# Substitutions in a nanobody against a molluscan U2A'/phosphoprotein 32 family protein

The target was a U2A'/phosphoprotein 32 family A C-terminal domain-containing protein from Mollusca, possibly represented by a single domain. The site was a face of β-strands bearing aromatic, polar and charged side chains, together with the adjoining loops.

Target sequence: MALTEAKSGARARWSLAYSNLAGPPVELTRKYGNIIEELDMSNNRVSDLRFLADFPKLNTLVVDHNAIHSHVKIPYMPGLHTIWLNHNSVKNLGIFLETLSKNCPNLRYLSLMNNEAAPSYFNGGTLQQYTEFRYLVISSLSKLEYLDFQPVTQQERREAEKAYSIKVKKKTSKGSIKKSSTENLS

Starting nanobody (VHH): QVQLQESGGGLVQPGGSLRLSCAASGFTSRYVVMYWVRQAPGEGREWVSVILLSSGSTYYADSVKGRFTIARDNVKNTLYLLMDSLKSDDTAVYYCAALEFDSPTGKAYQHWGQGTQVTVSS

The two are predicted to dock like this:
Amino acid sequence: MALTEAKSGARARWSLAYSNLAGPPVELTRKYGNIIEELDMSNNRVSDLRFLADFPKLNTLVVDHNAIHSHVKIPYMPGLHTIWLNHNSVKNLGIFLETLSKNCPNLRYLSLMNNEAAPSYFNGGTLQQYTEFRYLVISSLSKLEYLDFQPVTQQERREAEKAYSIKVKKKTSKGSIKKSSTENLS
Amino acid sequence: QVQLQESGGGLVQPGGSLRLSCAASGFTSRYVVMYWVRQAPGEGREWVSVILLSSGSTYYADSVKGRFTIARDNVKNTLYLLMDSLKSDDTAVYYCAALEFDSPTGKAYQHWGQGTQVTVSS
Repeated sequence: MALTEAKSGARARWSLAYSNLAGPPVELTRKYGNIIEELDMSNNRVSDLRFLADFPKLNTLVVDHNAIHSHVKIPYMPGLHTIWLNHNSVKNLGIFLETLSKNCPNLRYLSLMNNEAAPSYFNGGTLQQYTEFRYLVISSLSKLEYLDFQPVTQQERREAEKAYSIKVKKKTSKGSIKKSSTENLS
Repeated sequence: QVQLQESGGGLVQPGGSLRLSCAASGFTSRYVVMYWVRQAPGEGREWVSVILLSSGSTYYADSVKGRFTIARDNVKNTLYLLMDSLKSDDTAVYYCAALEFDSPTGKAYQHWGQGTQVTVSS
């Protein structure tokens, strides 16, 4: 397929949607990797994000409707501000967020709708589960401004920091306490 | 300048149908999310439906799933909300809204229409 989106000046926005791709074509990456700022790979077969290392100026990535799992590897991308990951296969939120917070420290916009780890619209009536999901994501991504296209409010960020600062302390205390009685913690 | 203008609201009986329209113009970003939000009297705002303009993917609140359909006409730059099997609980002002992602600045901008009233009453 011809790569016709690159033209006058620093053409920086590309869509490869609906192309049955596991990653961007080598020709696109070779020619334009150093200038691409926005890449849409929605509705493909992407399961590996290591190719992002070839896009040092990338600030916006759309990978909706792909095969991205919780353990996906992501190179260090300090310029990446926006990731849409709707309709993927993220189910272990903790592992996924550890990778994101380490490698995308300046992330402002994230969407995870229709992933197993994001129990919103599928669960109907499980507002508590969705609130806990939001607090975990917000506490893990310090610069996040929108999650699932809803603003991250200052109040919500305060509540998230309280919830997960307390959990971290409780986990540390519990992990350091040796079992010395008949009570078992399994 | 982004401009969003809703139309198509009105009075309808329970079980009836309406089509809301939102004429949209002025977007400069490729990555635009459009959505319908409603607000009943004395209530907070409730997200109804979302469409991602880049992919065409759609999402619905549980309260409207199966009854409402969000769609767009790329030629006319018009967003629709097709509402079937309307109930009294659907009575609200419906707002067309957009979130525009500006990649050069790394910022998103939220835009709102003026709203259109839907009243479901016998």

All structures and outcomes were computed predictions, and none was tested experimentally. Numbering is sequential along each chain and follows no antibody scheme. Each variant was built on and compared with the best design so far, called the reference.

## 1. Tyrosine 31 to phenylalanine

Tyr31 in the binder's CDR1 lay against target Glu38, Thr60, Val62 and Trp84. Replacing it with phenylalanine was read as a probable loss in predicted affinity. The variant could not be placed reliably on the target. Since only the hydroxyl was removed, a polar ring tip may suit this partly acidic patch.

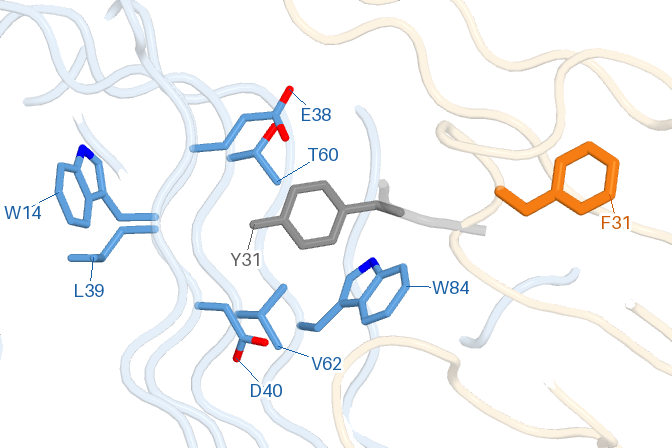
Tyrosine 31 to phenylalanine, overlaid on the reference pose, with the old side chain gray, the new one orange and target residues, including Glu38, Thr60, Val62 and Trp84, blue. Each close-up shows one of several predicted models, with close polar atoms joined by dashes; the text goes by what most predictions agree on, which may be fewer bonds.

## 2. Serine 103 to aspartate

Ser103 in CDR3 touched target Glu38 and hydrogen-bonded to it. With aspartate there, the binder's modelled hold on the target was looser. No dependable complex emerged, but a larger, negatively charged side chain would plausibly sit poorly beside a glutamate.

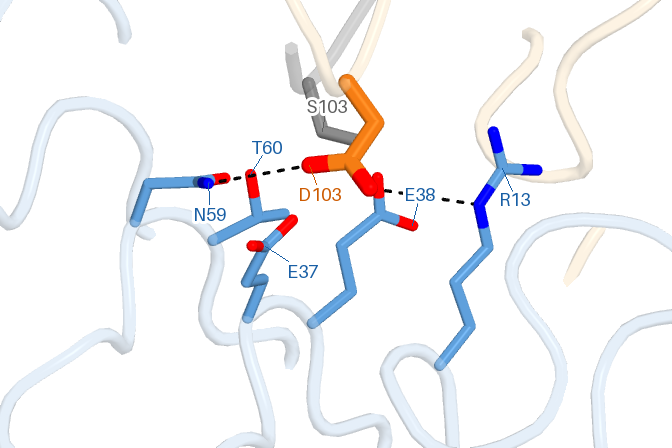
Serine 103 to aspartate, with target Arg13, Glu38, Asn59 and Thr60.

## 3. Serine 57 to arginine

Ser57 in CDR2 formed a hydrogen bond with target His65. Predicted binding after the substitution to arginine was weaker. The binding geometry was uncertain, although arginine may have been too long to replace a short polar contact.

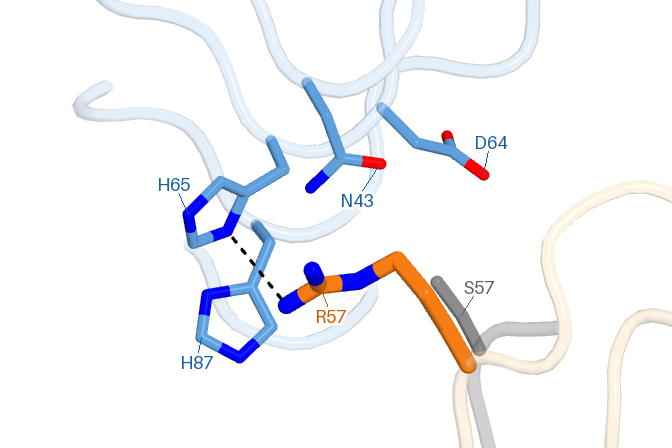
Serine 57 to arginine, with target Asn43, Asp64, His65 and His87.

## 4. Leucine 52 to aspartate

Leu52 in CDR2 rested on target Trp84 and Phe149. The aspartate variant was expected to bind less avidly than the reference. Its contacts could not be established. A likely cost was the exchange of a hydrophobic side chain for a strongly hydrated one against two aromatic residues.

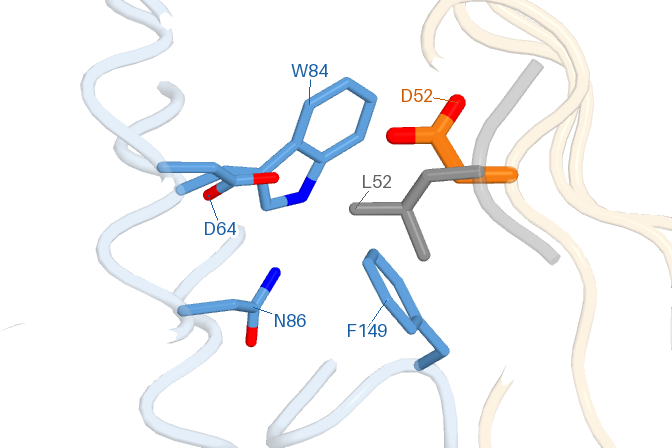
Leucine 52 to aspartate, with target Asp64, Trp84 and Phe149.

## 5. Tyrosine 31 to valine

Valine replaced the CDR1 tyrosine that spanned target Glu38, Thr60, Val62 and Trp84. In computed binding, the advantage went to the reference. The variant had no well-defined position on the target. Together with the phenylalanine result, this suggested that hydrophobicity alone was insufficient and that the patch favored a long side chain with a polar tip.

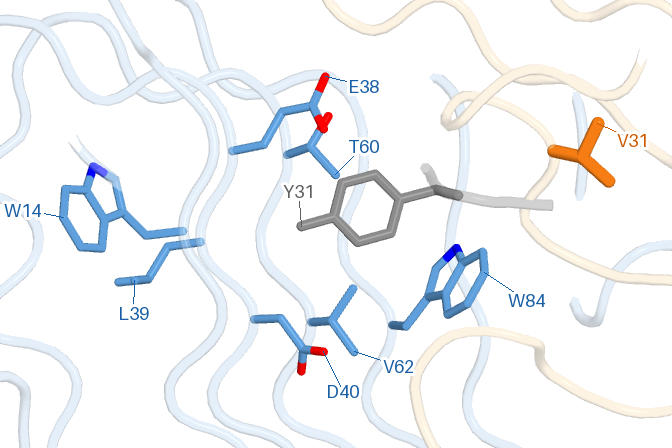
Tyrosine 31 to valine, overlaid on the reference pose, with target Glu38, Thr60, Val62 and Trp84.

## 6. Leucine 52 to asparagine

Asparagine replaced the CDR2 leucine that contacted target Trp84 and Phe149. The prediction pointed to a loss in affinity, so the starting design remained the reference. No trustworthy pose was obtained. Because neutral asparagine and charged aspartate both fared worse, loss of nonpolar packing was a likelier cause than charge alone.

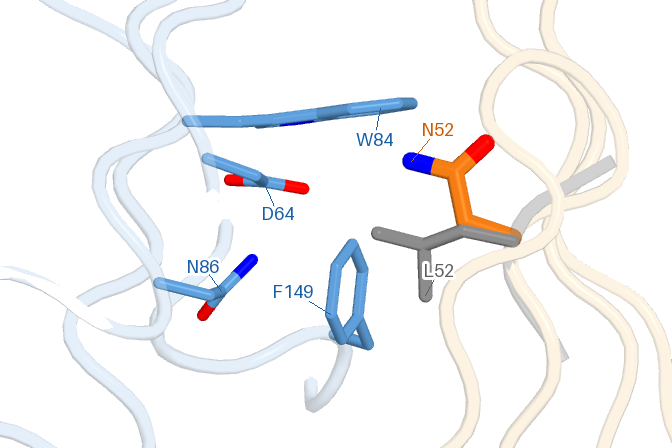
Leucine 52 to asparagine, with target Trp84, Asn86 and Phe149.

## 7. Glycine 106 to histidine

Gly106 in CDR3 made backbone hydrogen bonds to target Arg108 and Tyr109. Histidine tightened the binder's predicted hold, and this variant became the reference.

His106 kept the backbone bond to Arg108, though not the one to Tyr109, and both packed against and hydrogen-bonded to target Asn59 and His81. Elsewhere, binder Gln110 gained a hydrogen bond to target Tyr146, while binder Arg30 lost its packing against target Arg13. The imidazole ring, which can donate and accept hydrogen bonds, probably helped by reaching polar loop residues that glycine could not.

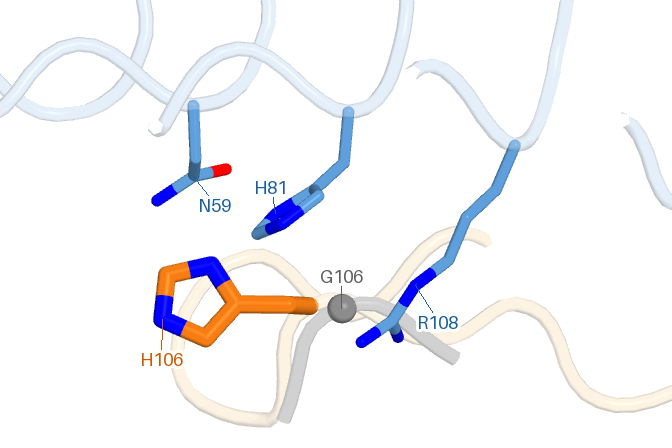
Glycine 106 to histidine, with target Asn59, His81 and Arg108.

## 8. Serine 103 to threonine

In the new reference, Ser103 of CDR3 still hydrogen-bonded to target Glu38. Modelled binding after the change to threonine was weaker. Thr103 preserved that bond and pressed against target Glu38 and Thr60. Binder Tyr31 gained a hydrogen bond to Glu38 but lost its packing with target Trp84. The added methyl group may therefore have disturbed Tyr31, which shared the same patch.

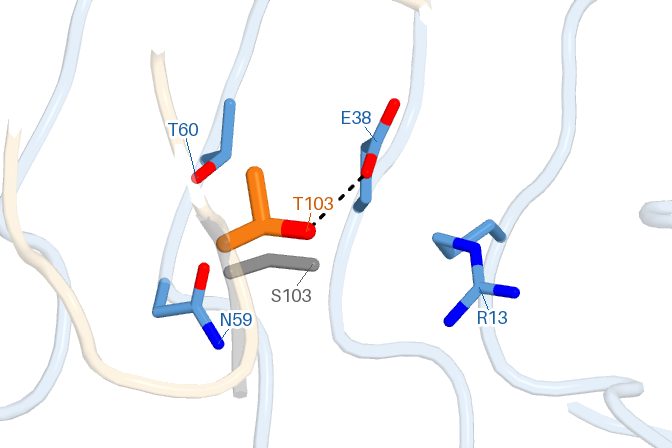
Serine 103 to threonine, with target Glu38, Asn59 and Thr60.

## 9. Serine 103 to histidine

The same serine, the partner of target Glu38, was changed to histidine. This variant was predicted to bind far less avidly than the reference, and its placement was unresolved. With aspartate and threonine also unfavorable, the simplest inference was that the position had little room for anything larger than serine.

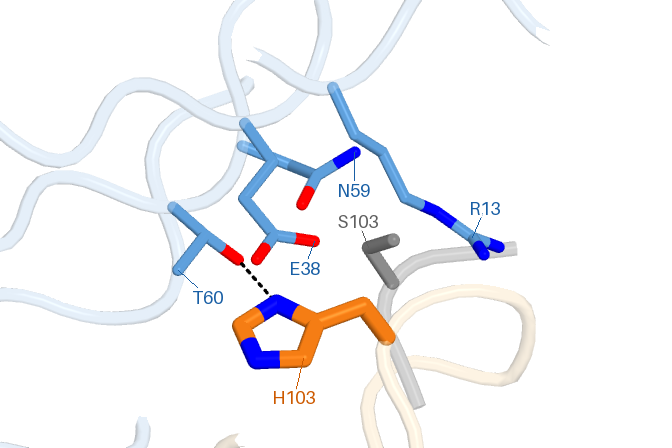
Serine 103 to histidine, with target Arg13, Glu38 and Thr60.

## 10. Valine 33 to isoleucine

Val33 in CDR1 sat against target Trp84 and Phe149. Compared with the isoleucine variant, the reference held a large advantage in predicted binding. No reliable structure was available to explain this. Such sensitivity to one extra carbon suggested that valine already filled the space beside these rings.

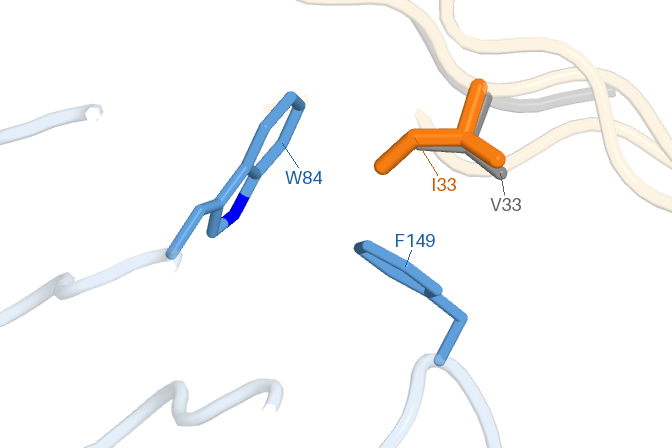
Valine 33 to isoleucine, with target Trp84 and Phe149.

## 11. Serine 54 to asparagine

Ser54 in CDR2 only grazed target Trp84. Asparagine was read as a large gain in predicted affinity and was carried forward with His106.

Asn54 made only slight contact with target Asp40 and Trp84, while binder Tyr35 gained a hydrogen bond to the backbone of target Phe149. An amide is a reasonable neighbor for an aspartate, and the binder may have seated a little differently, but these contacts did not fully explain so large a gain.

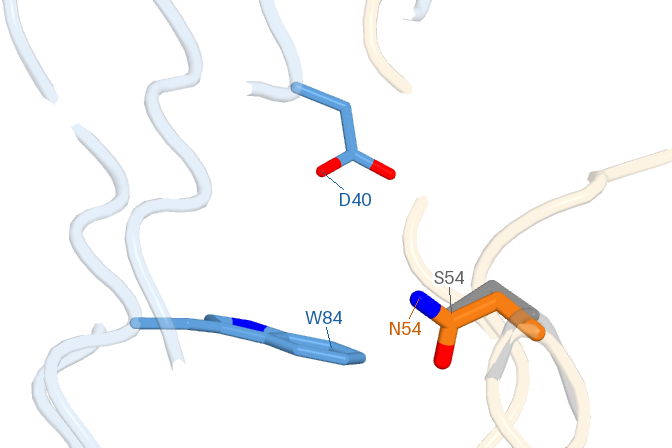
Serine 54 to asparagine, with target Asp40 and Trp84.

## 12. Proline 104 to glutamine

Pro104 in CDR3 lightly brushed target Arg13. With glutamine in its place, the computed hold on the target was much looser. Gln104 found no consistent partner. Binder Ser103 lost its packing with target Glu38 and its backbone bond to target Asn59, and binder His106 lost its hydrogen bond to target His81. The substitution may have shifted the loop while offering no contact in return.

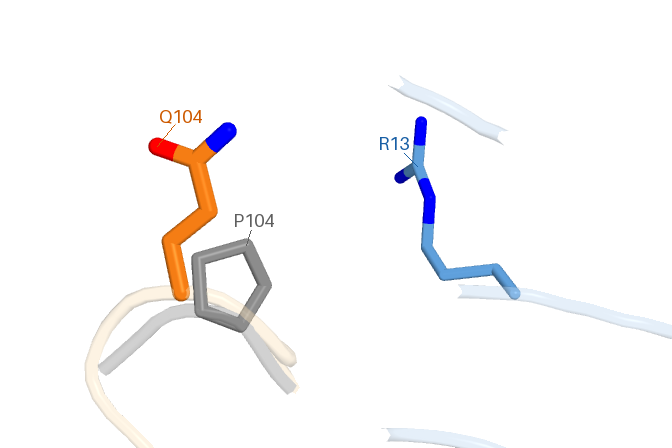
Proline 104 to glutamine, with target Arg13.

## 13. Proline 104 to tryptophan

The same proline, in marginal contact with target Arg13, was changed to tryptophan. Predicted binding was about the same, and the reference kept proline. Trp104 leaned on target Ala10, while binder Ser103 lost its backbone bond to target Asn59 and binder His106 lost both bonding and packing with target His81. The new nonpolar contact, which glutamine lacked, may have offset these losses.

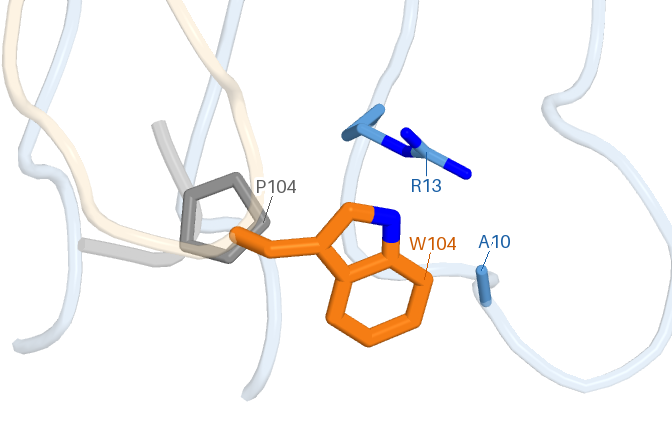
Proline 104 to tryptophan, with target Ala10 and Arg13.

## 14. Phenylalanine 101 to valine

Phe101 in CDR3 nestled among target Thr82, Trp84, Tyr109 and Phe149. The valine variant was expected to bind far less avidly than the reference.

Val101 scarcely reached Thr82 and Trp84. Contacts also shifted elsewhere: binder Asn54 gained a hydrogen bond to target Asp40, for example, while binder Tyr31 and Tyr59 lost theirs to target Asp40 and His87, respectively. Valine was probably too short to cover the aromatic cluster, and the contacts gained apparently did not compensate.

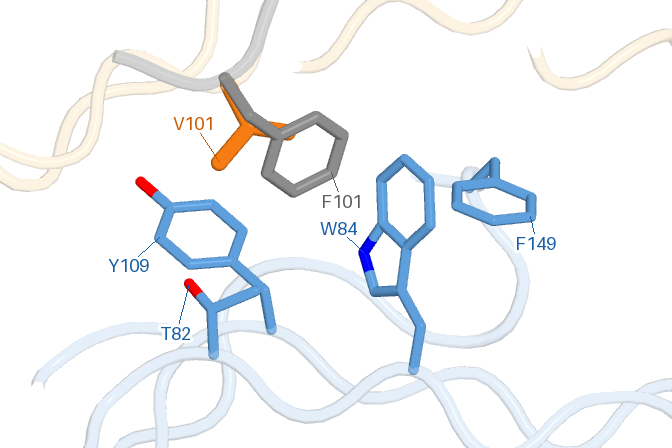
Phenylalanine 101 to valine, with target Thr82, Trp84, Tyr109 and Phe149.

## 15. Arginine 30 to tyrosine

Arg30 in CDR1 made only glancing contact with target Ser15. In modelled binding, the advantage went to the tyrosine variant, which became the reference.

Tyr30 lay against target Arg13. Binder Tyr31 gained packing with target Thr60, and hydrogen bonds formed from binder Asn54 to target Asp40 and from the binder's Ser55 backbone to target Tyr18. Bonds from binder Tyr31, Tyr59 and the Ser103 backbone to target Asp40, His87 and Asn59, respectively, were lost. Arg30 had been close to Arg13 in the starting design, so tyrosine plausibly replaced a like charge with a ring suited to packing against arginine.

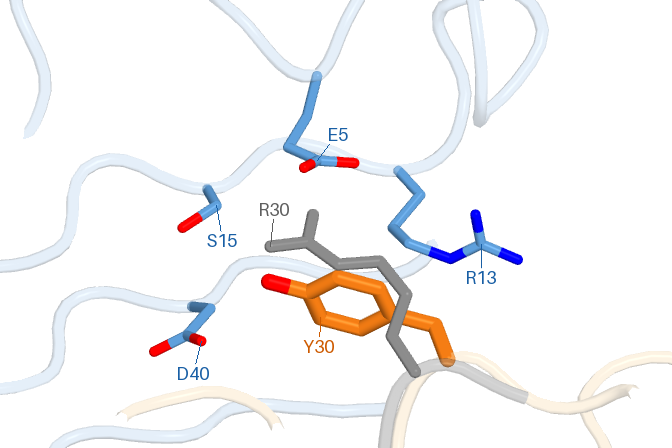
Arginine 30 to tyrosine, with target Arg13, Ser15 and Asp40.

## 16. Serine 103 to threonine

Threonine again replaced the CDR3 serine bonded to target Glu38, now in a binder carrying Tyr30 and Asn54. The prediction indicated a probable loss in affinity, and serine was retained. As before, Thr103 kept the hydrogen bond and added packing with target Glu38 and Thr60. The same outcome in two backgrounds suggested that the extra contact reflected crowding.

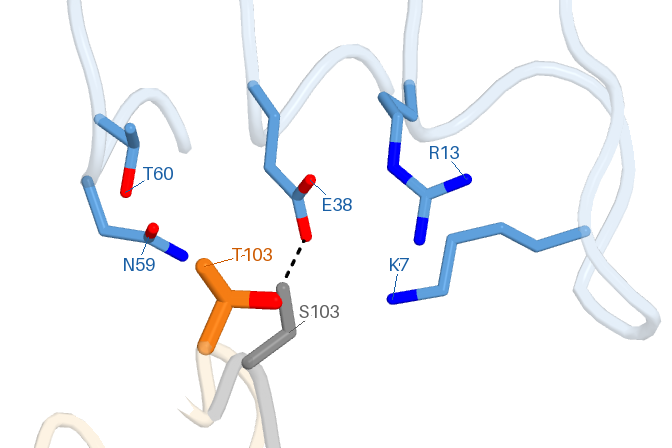
Serine 103 to threonine, with target Lys7, Glu38, Asn59 and Thr60.

## Final design and target preferences

The best design combined glycine 106 to histidine, serine 54 to asparagine and arginine 30 to tyrosine. It was predicted to bind far better than the start, and its interface was modelled with confidence.

Final sequence: QVQLQESGGGLVQPGGSLRLSCAASGFTSYYVVMYWVRQAPGEGREWVSVILLNSGSTYYADSVKGRFTIARDNVKNTLYLLMDSLKSDDTAVYYCAALEFDSPTHKAYQHWGQGTQVTVSS

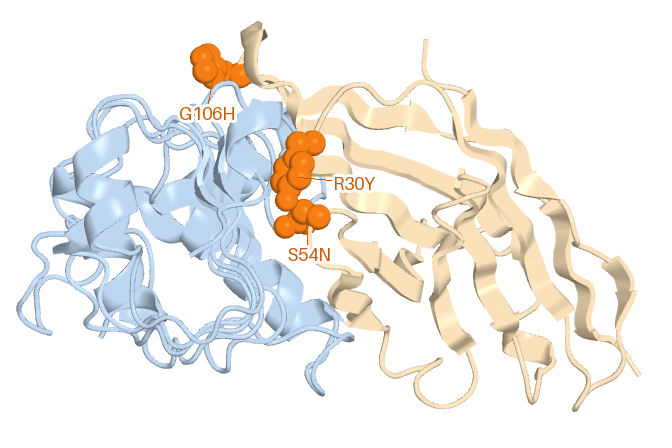
The final complex, with the target pale blue, the binder pale orange and the side chains that differ from the start as orange spheres.

The predictions favored a closely fitted hydrophobic core over target Trp84 and Phe149, with a compact valine at binder position 33, a nonpolar leucine at 52 and a large aromatic ring at 101. Tyrosine at 31 linked this core to the acidic patch at target Glu38 and Asp40. Binder Leu99 and Ala108 extended the packing to target Tyr146, and framework residues Trp47, Ala61 and Asp62, with Tyr59 of CDR2, met the loop around target Phe122, although none of these supporting positions was varied.

Around the core, the predictions favored a neutral aromatic residue at binder position 30 against target Arg13, an amide at 54 near target Asp40, a small serine at 103 bonded to target Glu38, and histidine at 106 against target Asn59. Position 104 accepted proline or tryptophan. They disfavored polar residues at 52, added bulk at 33 or 103, a short side chain at 101, loss of the phenol at 31, arginine at 57 and glutamine at 104.